Client: What stands out on this target is a tryptophan set among phenylalanines and tyrosines, with a glutamate close by. What is the protein, and what is the binder we start from?

Consultant: It is a DUF4375 domain-containing protein from Paenibacillus, and the site is mostly helical, with a few loops at its edge. The binder is a small helical protein of 77 residues. Both the structures and the binding changes we discuss are computed by models, not measured.

Target sequence: MLTKIKEEELMYDNIAWICIMPFILKIQGKSMETKFDLYWKLNDGQRGLYMFYSYHNHTKSIFEFFWFAFYFMSEVRSWIGLKNGMSFFNEPEIINIYEELETLIESKYKSVDGTWLKASPSDIEKDKELFVSVNKLYIRYNTQVPHTIKEMNSYIRNHKEEFIEFE

Starting binder sequence: MEEPNEAFFEAYLDYYLARYAKGKEFTEEHADILIDHFLFIMSRDFEEWLDEKGEEIAEKYGEEVVEKLRKVYEERQ

Folding the sequences together gives this model.
């Protein structure tokens, strides 16, 4: 399955999003089983884009950065997919950020027997140490993301057959 | 069926609307972001959900919030 694009779109700064957007939009509002079925039909590079944008699109504030990371770790159990995707693109700096965020959240919300404690979006306002720690990661994340996107764009442009069909 | 992901979204919804809709102008960008989160987390139709929840949201945060959510969703279709 490849994304059909116009030739001029290849050089757009958002080509990585353009390549994965049709698949992400296709499964919006669908069950987790439907989302997994699509994911398994993607190739490794497409899976990396899918995971990256599935999380990144929900990081418009520190609260969403925190809350959706907790959701990925505790509810859908898919945080590893982010790290695997960025490993495919050879993006170690964002992997480090994902790992530090994971360690931080697990230390607070995952008990020793592997069960998840209840969290609230408001926890980040109420716990000053949590806020400071997450905010440092959020600043690093926002600084790093443009570089990661640029590298994914470069990979796509050099491996068009894995992502693209021209109209 | 009521699932943990619905509780997860509803906790976020209350937080989000309390922060951006109470005593402030609820913008199209606010609505668009909230709809993105709904479509990511929830596995049900947004308009059907809004029909069920609209009166509660309107009582807490105002009719204009519900109207804007519906308008922005329809524009995305």
């Amino acid at each position: 399955m490849l994304t059909k694009i116009k030739e001029e779109e290849l050089m757009y700064d958002n080509i990585a999003w353009i390549c994965i957007m049709p698949f992400i939009l296709k499964i919006q509002g669908k069950s987790m089983e439907t989302k997994f079925d699509l994911y398994w039909k993607l190739n490794d590079g497409q899976r990396g884009l899918y995971m990256f944008y599935s999380y990144h699109n929900h990081t418009k504030s520190i609260f969403e950065f925190f809350w959706f990371a907790f959701y990925f770790m505790s509810e859908v159990r898919s945080w590893i997919g982010l790290k695997n995707g960025m490993s495919f693109f050879n993006e170690p700096e964002i992997i480090n950020i994902y790992e530090e965020l994971e360690t931080l959240i697990e230390s607070k919300y995952k008990s020793v027997d592997g069960t998840w404690l209840k969290a609230s979006p408001s926890d980040i306002e109420k716990d000053k140490e949590l806020f400071v720690s997450v905010n440092k990661l959020y600043i690093r994340y926002n600084t790093q993301v443009p570089h990661t996107i640029k590298e994914m764009n470069s990979y796509i442009r050099n491996h068009k057959e894995e992502f693209i069909e021209f109209e | 069926m009521e699932e943990p992901n619905e509780a997860f979204f509803e906790a976020y919804l209350d937080y989000y609307l309390a922060r951006y809709a109470k005593g402030k102008e609820f913008t199209e960008e606010h609505a668009d972001i909230l709809i993105d989160h709904f479509l990511f987390i929830m596995s049900r139709d947004f308009e059907e959900w809004l029909d069920e929840k609209g009166e509660e949201i309107a009582e807490k945060y105002g009719e204009e919030v519900v109207e804007k959510l519906r308008k922005v969703y329809e524009e995305r279709q």

Client: So the tryptophan is the target's Trp67. Does the p.Asn5Arg/p.Phe8Asp/p.Arg76Tyr variant show enhanced predicted affinity over the template, which for now is the starting design?

Consultant: No, the predicted affinity is greatly diminished, and the template stays. In the template, Phe8 on helix 1 packs against the target's Trp67, Phe70 and Tyr71, while Asn5 and Arg76 make only marginal contacts. The model cannot place the variant reliably. A likely reason is that Asp8 puts a negative charge into an aromatic patch, though the three substitutions are not separated.

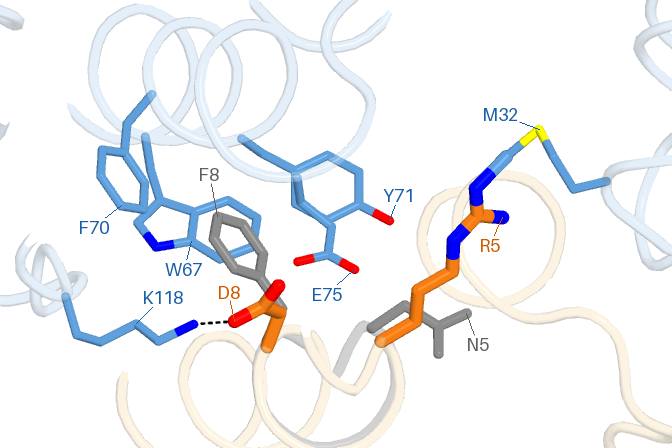
Close-up of p.Asn5Arg/p.Phe8Asp, with the old side chains gray, the new ones orange and target residues including Trp67, Phe70, Tyr71 and Glu75 blue. Here and below, any dashes link polar atoms that lie close in one sampled model; the discussion ignores those that don't recur across predictions.

Client: Is p.Arg19Lys a predicted upgrade over the template?

Consultant: No, it's a sideways move in the predictions, so Arg19 stays. This helix 1 residue forms a salt bridge with the target's Glu125, and Lys19 forms one too. Presumably the positive charge is what counts here.

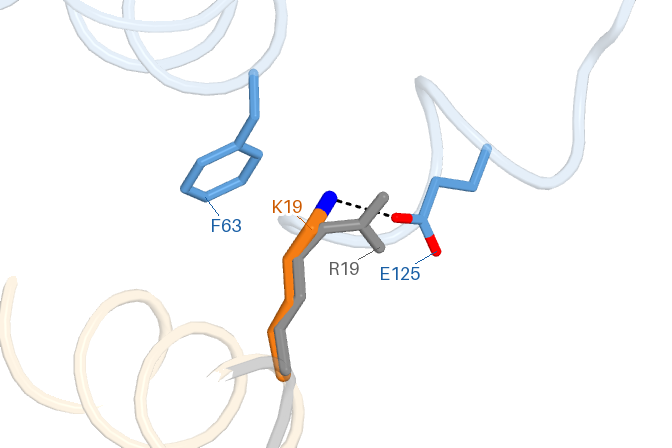
Close-up of p.Arg19Lys with the target's Phe63 and Glu125.

Client: Does p.Tyr12Arg give the binder better predicted affinity than the template has?

Consultant: No, far poorer predicted affinity, and the template is unchanged. Tyr12, also on helix 1, packs on the target's Glu64 and Trp67 and hydrogen-bonds to Glu64. Arg12 carries a charge that could suit Glu64, yet the model finds no dependable placement for it. The loss of the aromatic ring beside Trp67 probably matters more.

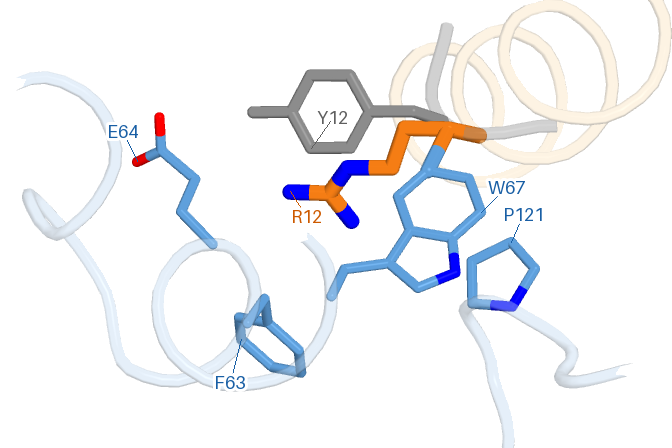
Close-up of p.Tyr12Arg with the target's Phe63, Glu64, Trp67 and Pro121.

Client: If we swap in p.Tyr15Phe, does the binder hold onto the target any differently?

Consultant: Yes, it is predicted to hold on better, and Phe15 joins the template. Tyr15 packs on the target's Phe63, Pro121, Ser122 and Glu125, with a hydrogen bond to Glu125. Phe15 keeps all of that packing and gives up the hydrogen bond. Perhaps burying the polar hydroxyl costs more than its bond repays.

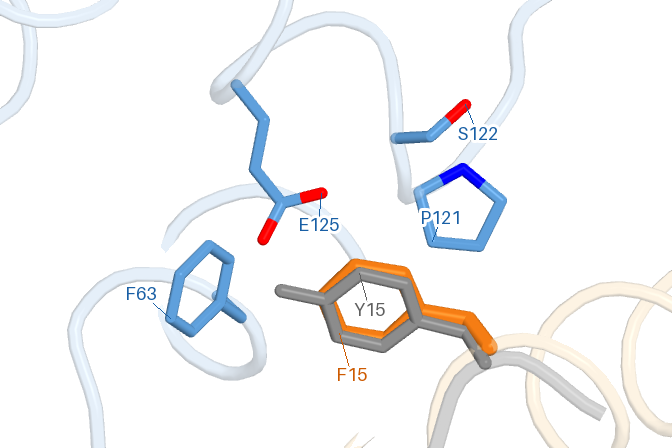
Close-up of p.Tyr15Phe with the target's Phe63, Pro121, Ser122 and Glu125.

Client: Would the p.Ala11Met/p.Tyr12Arg/p.His37Arg variant outcompete the template for the target?

Consultant: Plausibly it would lose, and by a wide predicted margin; the template stands. Ala11 packs on the target's Pro121, Tyr12 on Glu64 and Trp67, and His37, on helix 2, on His58 and Phe68. None of the replacements is placed with confidence. Arg12 alone already brings a large predicted loss, so it may be enough to explain this one; the shares of Met11 and Arg37 remain unknown.

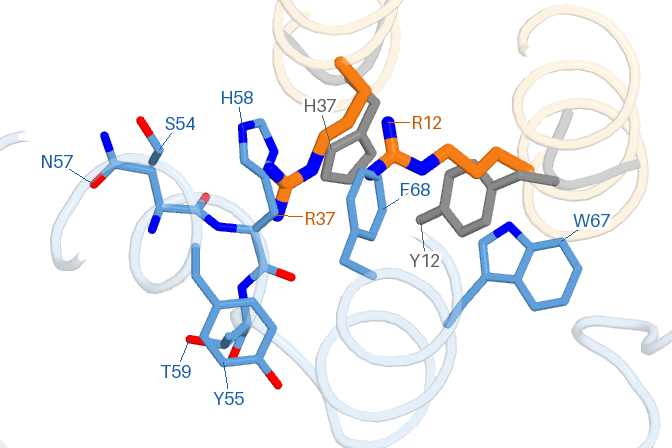
Close-up of p.Tyr12Arg/p.His37Arg, laid onto the earlier design's pose, with target residues including His58, Trp67 and Phe68.

Client: Does the p.Asn5Lys/p.Phe15Val/p.Ser43Leu variant show enhanced predicted affinity over the template?

Consultant: No, it is much diminished, and nothing is carried forward. Phe15 fills a pocket-side position against the target's Phe63 and Pro121, and Ser43, in a loop, hydrogen-bonds to the backbone of the target's Lys30. The variant's contacts cannot be modelled reliably. Val15 is smaller and has no ring, which may hurt, but the predictions don't isolate it from Lys5 or Leu43.

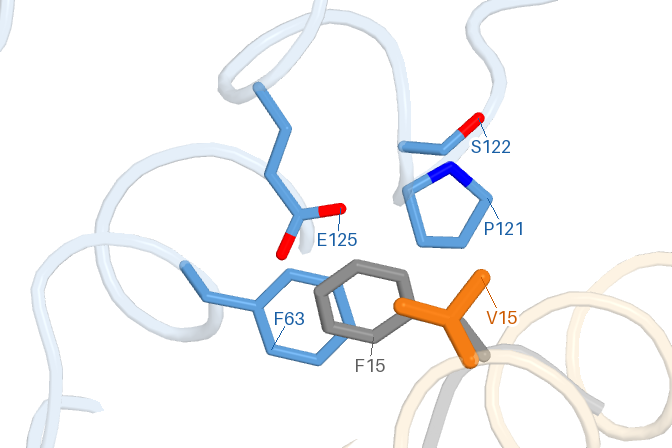
Close-up of p.Phe15Val with the target's Phe63, Pro121, Ser122 and Glu125.

Client: Is p.Asn5Asp/p.Ala11Arg/p.Phe15Tyr a predicted upgrade over the template?

Consultant: No, it's a predicted downgrade, and the template keeps Phe15. Tyr15 regains its hydrogen bond to the target's Glu125 with the same packing, but it also reverses a substitution that helped by itself. That may account for some of the loss. Asp5 now sits near the target's Glu75 and Arg11 near its Lys118, both pairs of like charge, and their shares can't be told apart.

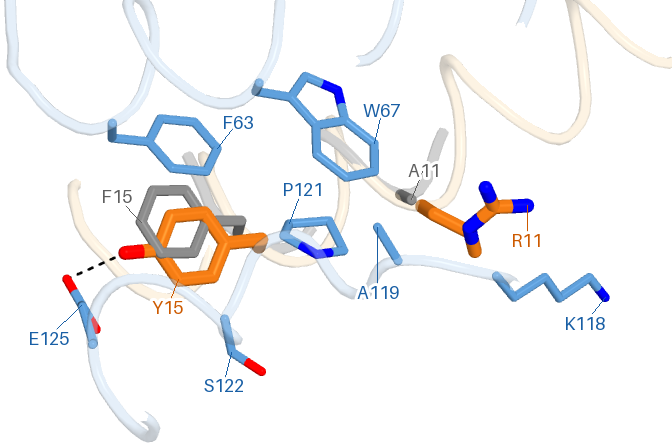
Close-up of p.Ala11Arg/p.Phe15Tyr with target residues including Phe63, Trp67, Lys118 and Glu125.

Client: Does p.Met42Val give the binder better predicted affinity than the template has?

Consultant: Yes, better predicted affinity, and Val42 joins the template. The contacts don't really say why. Met42 is a loop residue that only grazes the target's Gly29 and Lys30, and Val42 grazes Gly29 alone. Elsewhere, His37 gains a hydrogen bond to the target's Glu64 while Tyr12 loses its own.

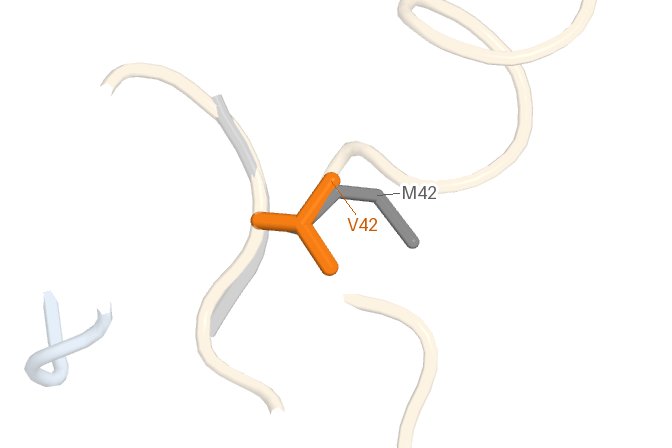
Close-up of p.Met42Val, where no target residue is close enough to be drawn.

Client: If we swap in p.Asn5His/p.Ala11Arg/p.Ile33Asn, does the binder hold onto the target any differently?

Consultant: Yes, it is predicted to hold on better, and all three substitutions are carried forward. His5 packs on the target's Met32 and Tyr71 and hydrogen-bonds to Tyr71, where Asn5 only packed on Tyr71. Arg11 packs on Trp67 and hydrogen-bonds to the backbone of Ala119, whereas Ala11 made slight contact. On helix 2, Ile33 merely brushed Lys60 and Glu64; Asn33 hydrogen-bonds to both. The added polar contacts plausibly help, but the credit is shared.

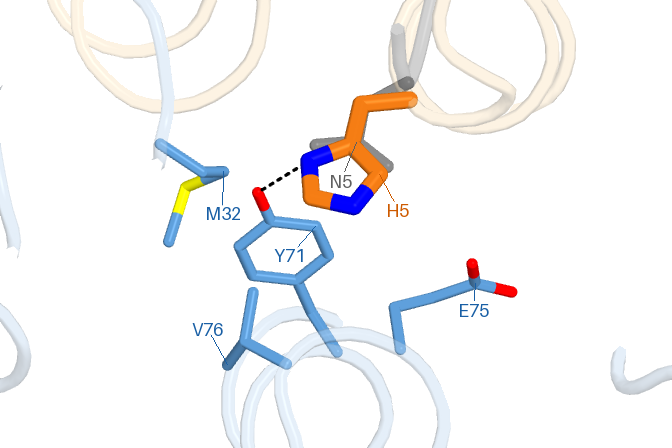
Close-up of p.Asn5His with the target's Met32, Tyr71, Glu75 and Val76.

Client: Would the p.His37Val variant outcompete the template for the target?

Consultant: Plausibly it would lose, so His37 stays. His37 hydrogen-bonds to the target's His58 and Glu64 and packs on both, as well as on Phe68. Val37 keeps only the Phe68 packing. Tyr12 picks up a hydrogen bond to Glu64, but that doesn't rescue the prediction. A nonpolar side chain probably leaves the polar neighbors unsatisfied.

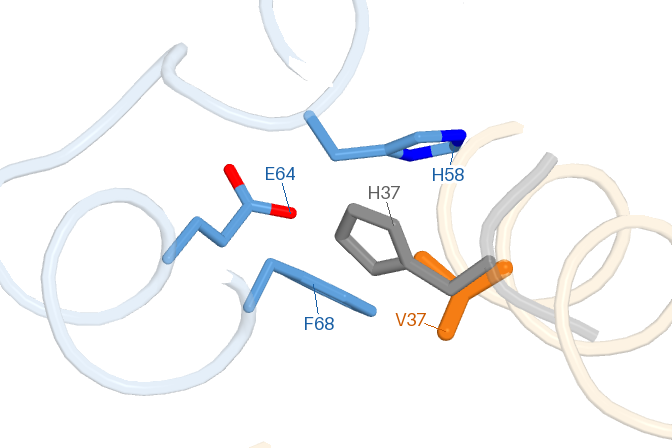
Close-up of p.His37Val with the target's His58, Glu64 and Phe68.

Client: Does p.Phe15Tyr, on its own this time, show enhanced predicted affinity over the template?

Consultant: No, diminished, and Phe15 stays. Tyr15 again adds a hydrogen bond to the target's Glu125 without changing the packing on Phe63, Pro121, Ser122 and Glu125. This agrees with the earlier reverse swap: the hydroxyl seems to cost more than it returns.

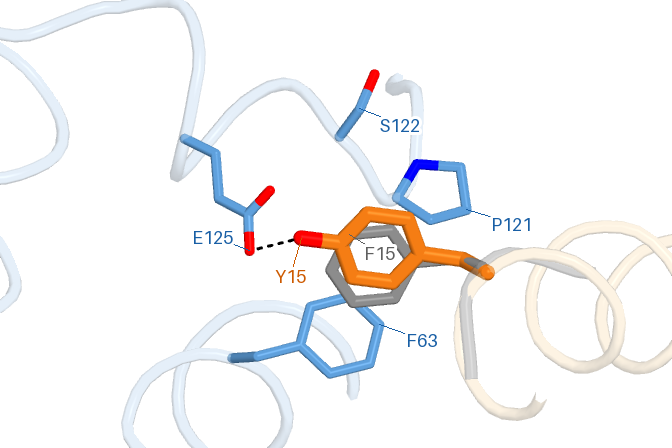
Close-up of p.Phe15Tyr with the target's Phe63, Pro121, Ser122 and Glu125.

Client: Is p.Tyr12Phe a predicted upgrade over the template?

Consultant: Yes, it's a predicted upgrade, and Phe12 enters the template. Tyr12 packs on the target's Glu64, Trp67 and Pro121, with no hydrogen bond in the current template. Phe12 keeps those contacts and adds Phe63. Losing a hydroxyl that has no partner on the target likely suits this greasy spot.

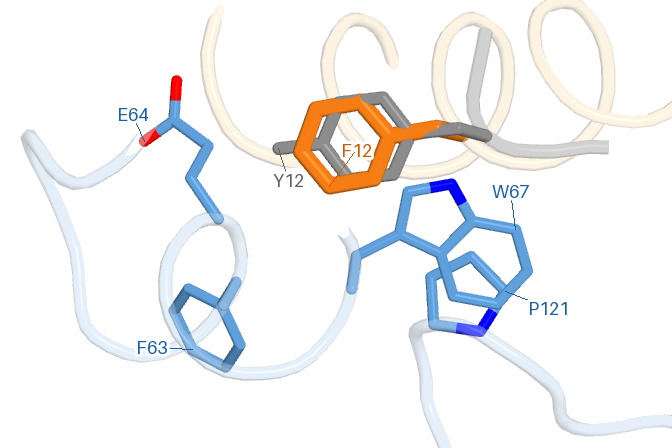
Close-up of p.Tyr12Phe with the target's Phe63, Glu64, Trp67 and Pro121.

Client: Does p.His37Asn give the binder better predicted affinity than the template has?

Consultant: No, far poorer predicted affinity, and His37 remains. Asn37 keeps the hydrogen bond to the target's His58 and the packing on Phe68, but loses the bond to Glu64 and the packing on His58 and Glu64. Arg11 and Phe12 each lose a contact too. Asparagine is polar but smaller, so it probably can't replace the histidine ring.

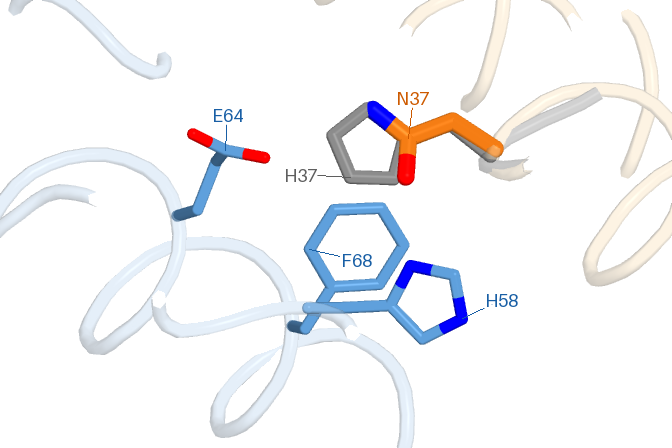
Close-up of p.His37Asn with the target's His58, Glu64 and Phe68.

Client: If we swap in p.Arg11Glu/p.His37Leu/p.Phe40Met, does the binder hold onto the target any differently?

Consultant: Yes, it loses hold badly in the predictions, and the template stands. Glu11 still packs on the target's Trp67 but gives up the bond to Ala119's backbone. Leu37 loses both hydrogen bonds, to His58 and Glu64. Met40, on helix 2, no longer packs on Phe68 or Tyr71, though its backbone still bonds to Lys35. Lost polar and aromatic contacts probably add up, with no way to rank them.

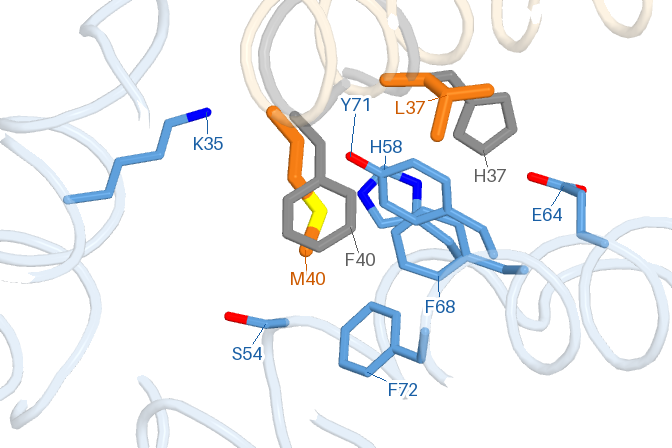
Close-up of p.His37Leu/p.Phe40Met with target residues including Lys35, His58, Glu64, Phe68 and Tyr71.

Client: Would the p.Ser43Gly variant outcompete the template for the target?

Consultant: Plausibly not; they look evenly matched in the predictions, and Ser43 stays. Both residues lie at the margin of the target's Gly29, Lys30 and Ser31, so the small side chain seems to contribute little.

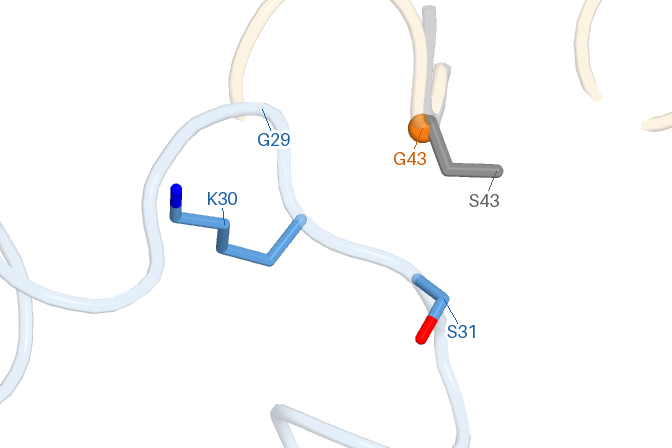
Close-up of p.Ser43Gly with the target's Gly29, Lys30 and Ser31.

Client: Which design comes out on top overall?

Consultant: The one completed by p.Tyr12Phe, which also carries His5, Arg11, Phe15, Asn33 and Val42. It is predicted to bind far better than the starting design.

Final binder sequence: MEEPHEAFFERFLDFYLARYAKGKEFTEEHADNLIDHFLFIVSRDFEEWLDEKGEEIAEKYGEEVVEKLRKVYEERQ

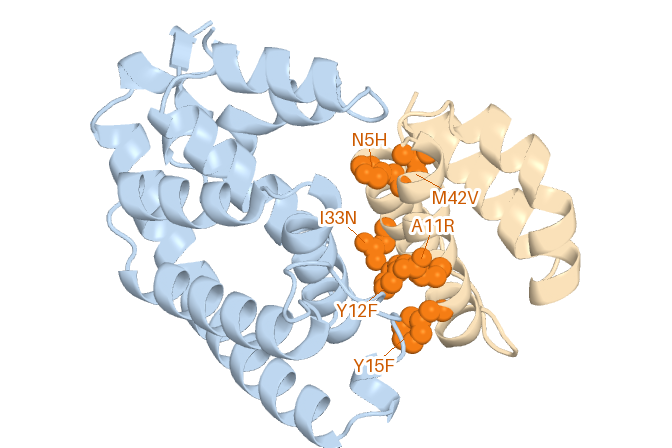
The whole final complex, target pale blue and binder pale orange, with the side chains that differ from the start shown as orange spheres.

Client: What, then, does this target want from a binder?

Consultant: The predictions favor an aromatic face on helix 1. Phenylalanine does better than tyrosine at both 12 and 15, next to the target's Phe63 and Pro121, and arginine at 12 is very costly. Phe8, against Trp67, Phe70 and Tyr71, is best left aromatic, though its aspartate swap was only seen in company. Position 19 needs a positive charge for Glu125, and lysine serves as well as arginine.

On helix 2, position 37 wants histidine, which reaches His58, Glu64 and Phe68 together. Valine and asparagine each fall short alone, and arginine and leucine appear only in losing groups. Phe40 looks worth keeping for its broad aromatic packing, with the same caveat.

Around this core, His5, Arg11 and Asn33 add polar contacts, but they earn their credit jointly. Val42 helps for reasons the contacts don't show. What to avoid is charge among the aromatics, a hydroxyl at 12 or 15, and any change at 37 that gives up the link to Glu64.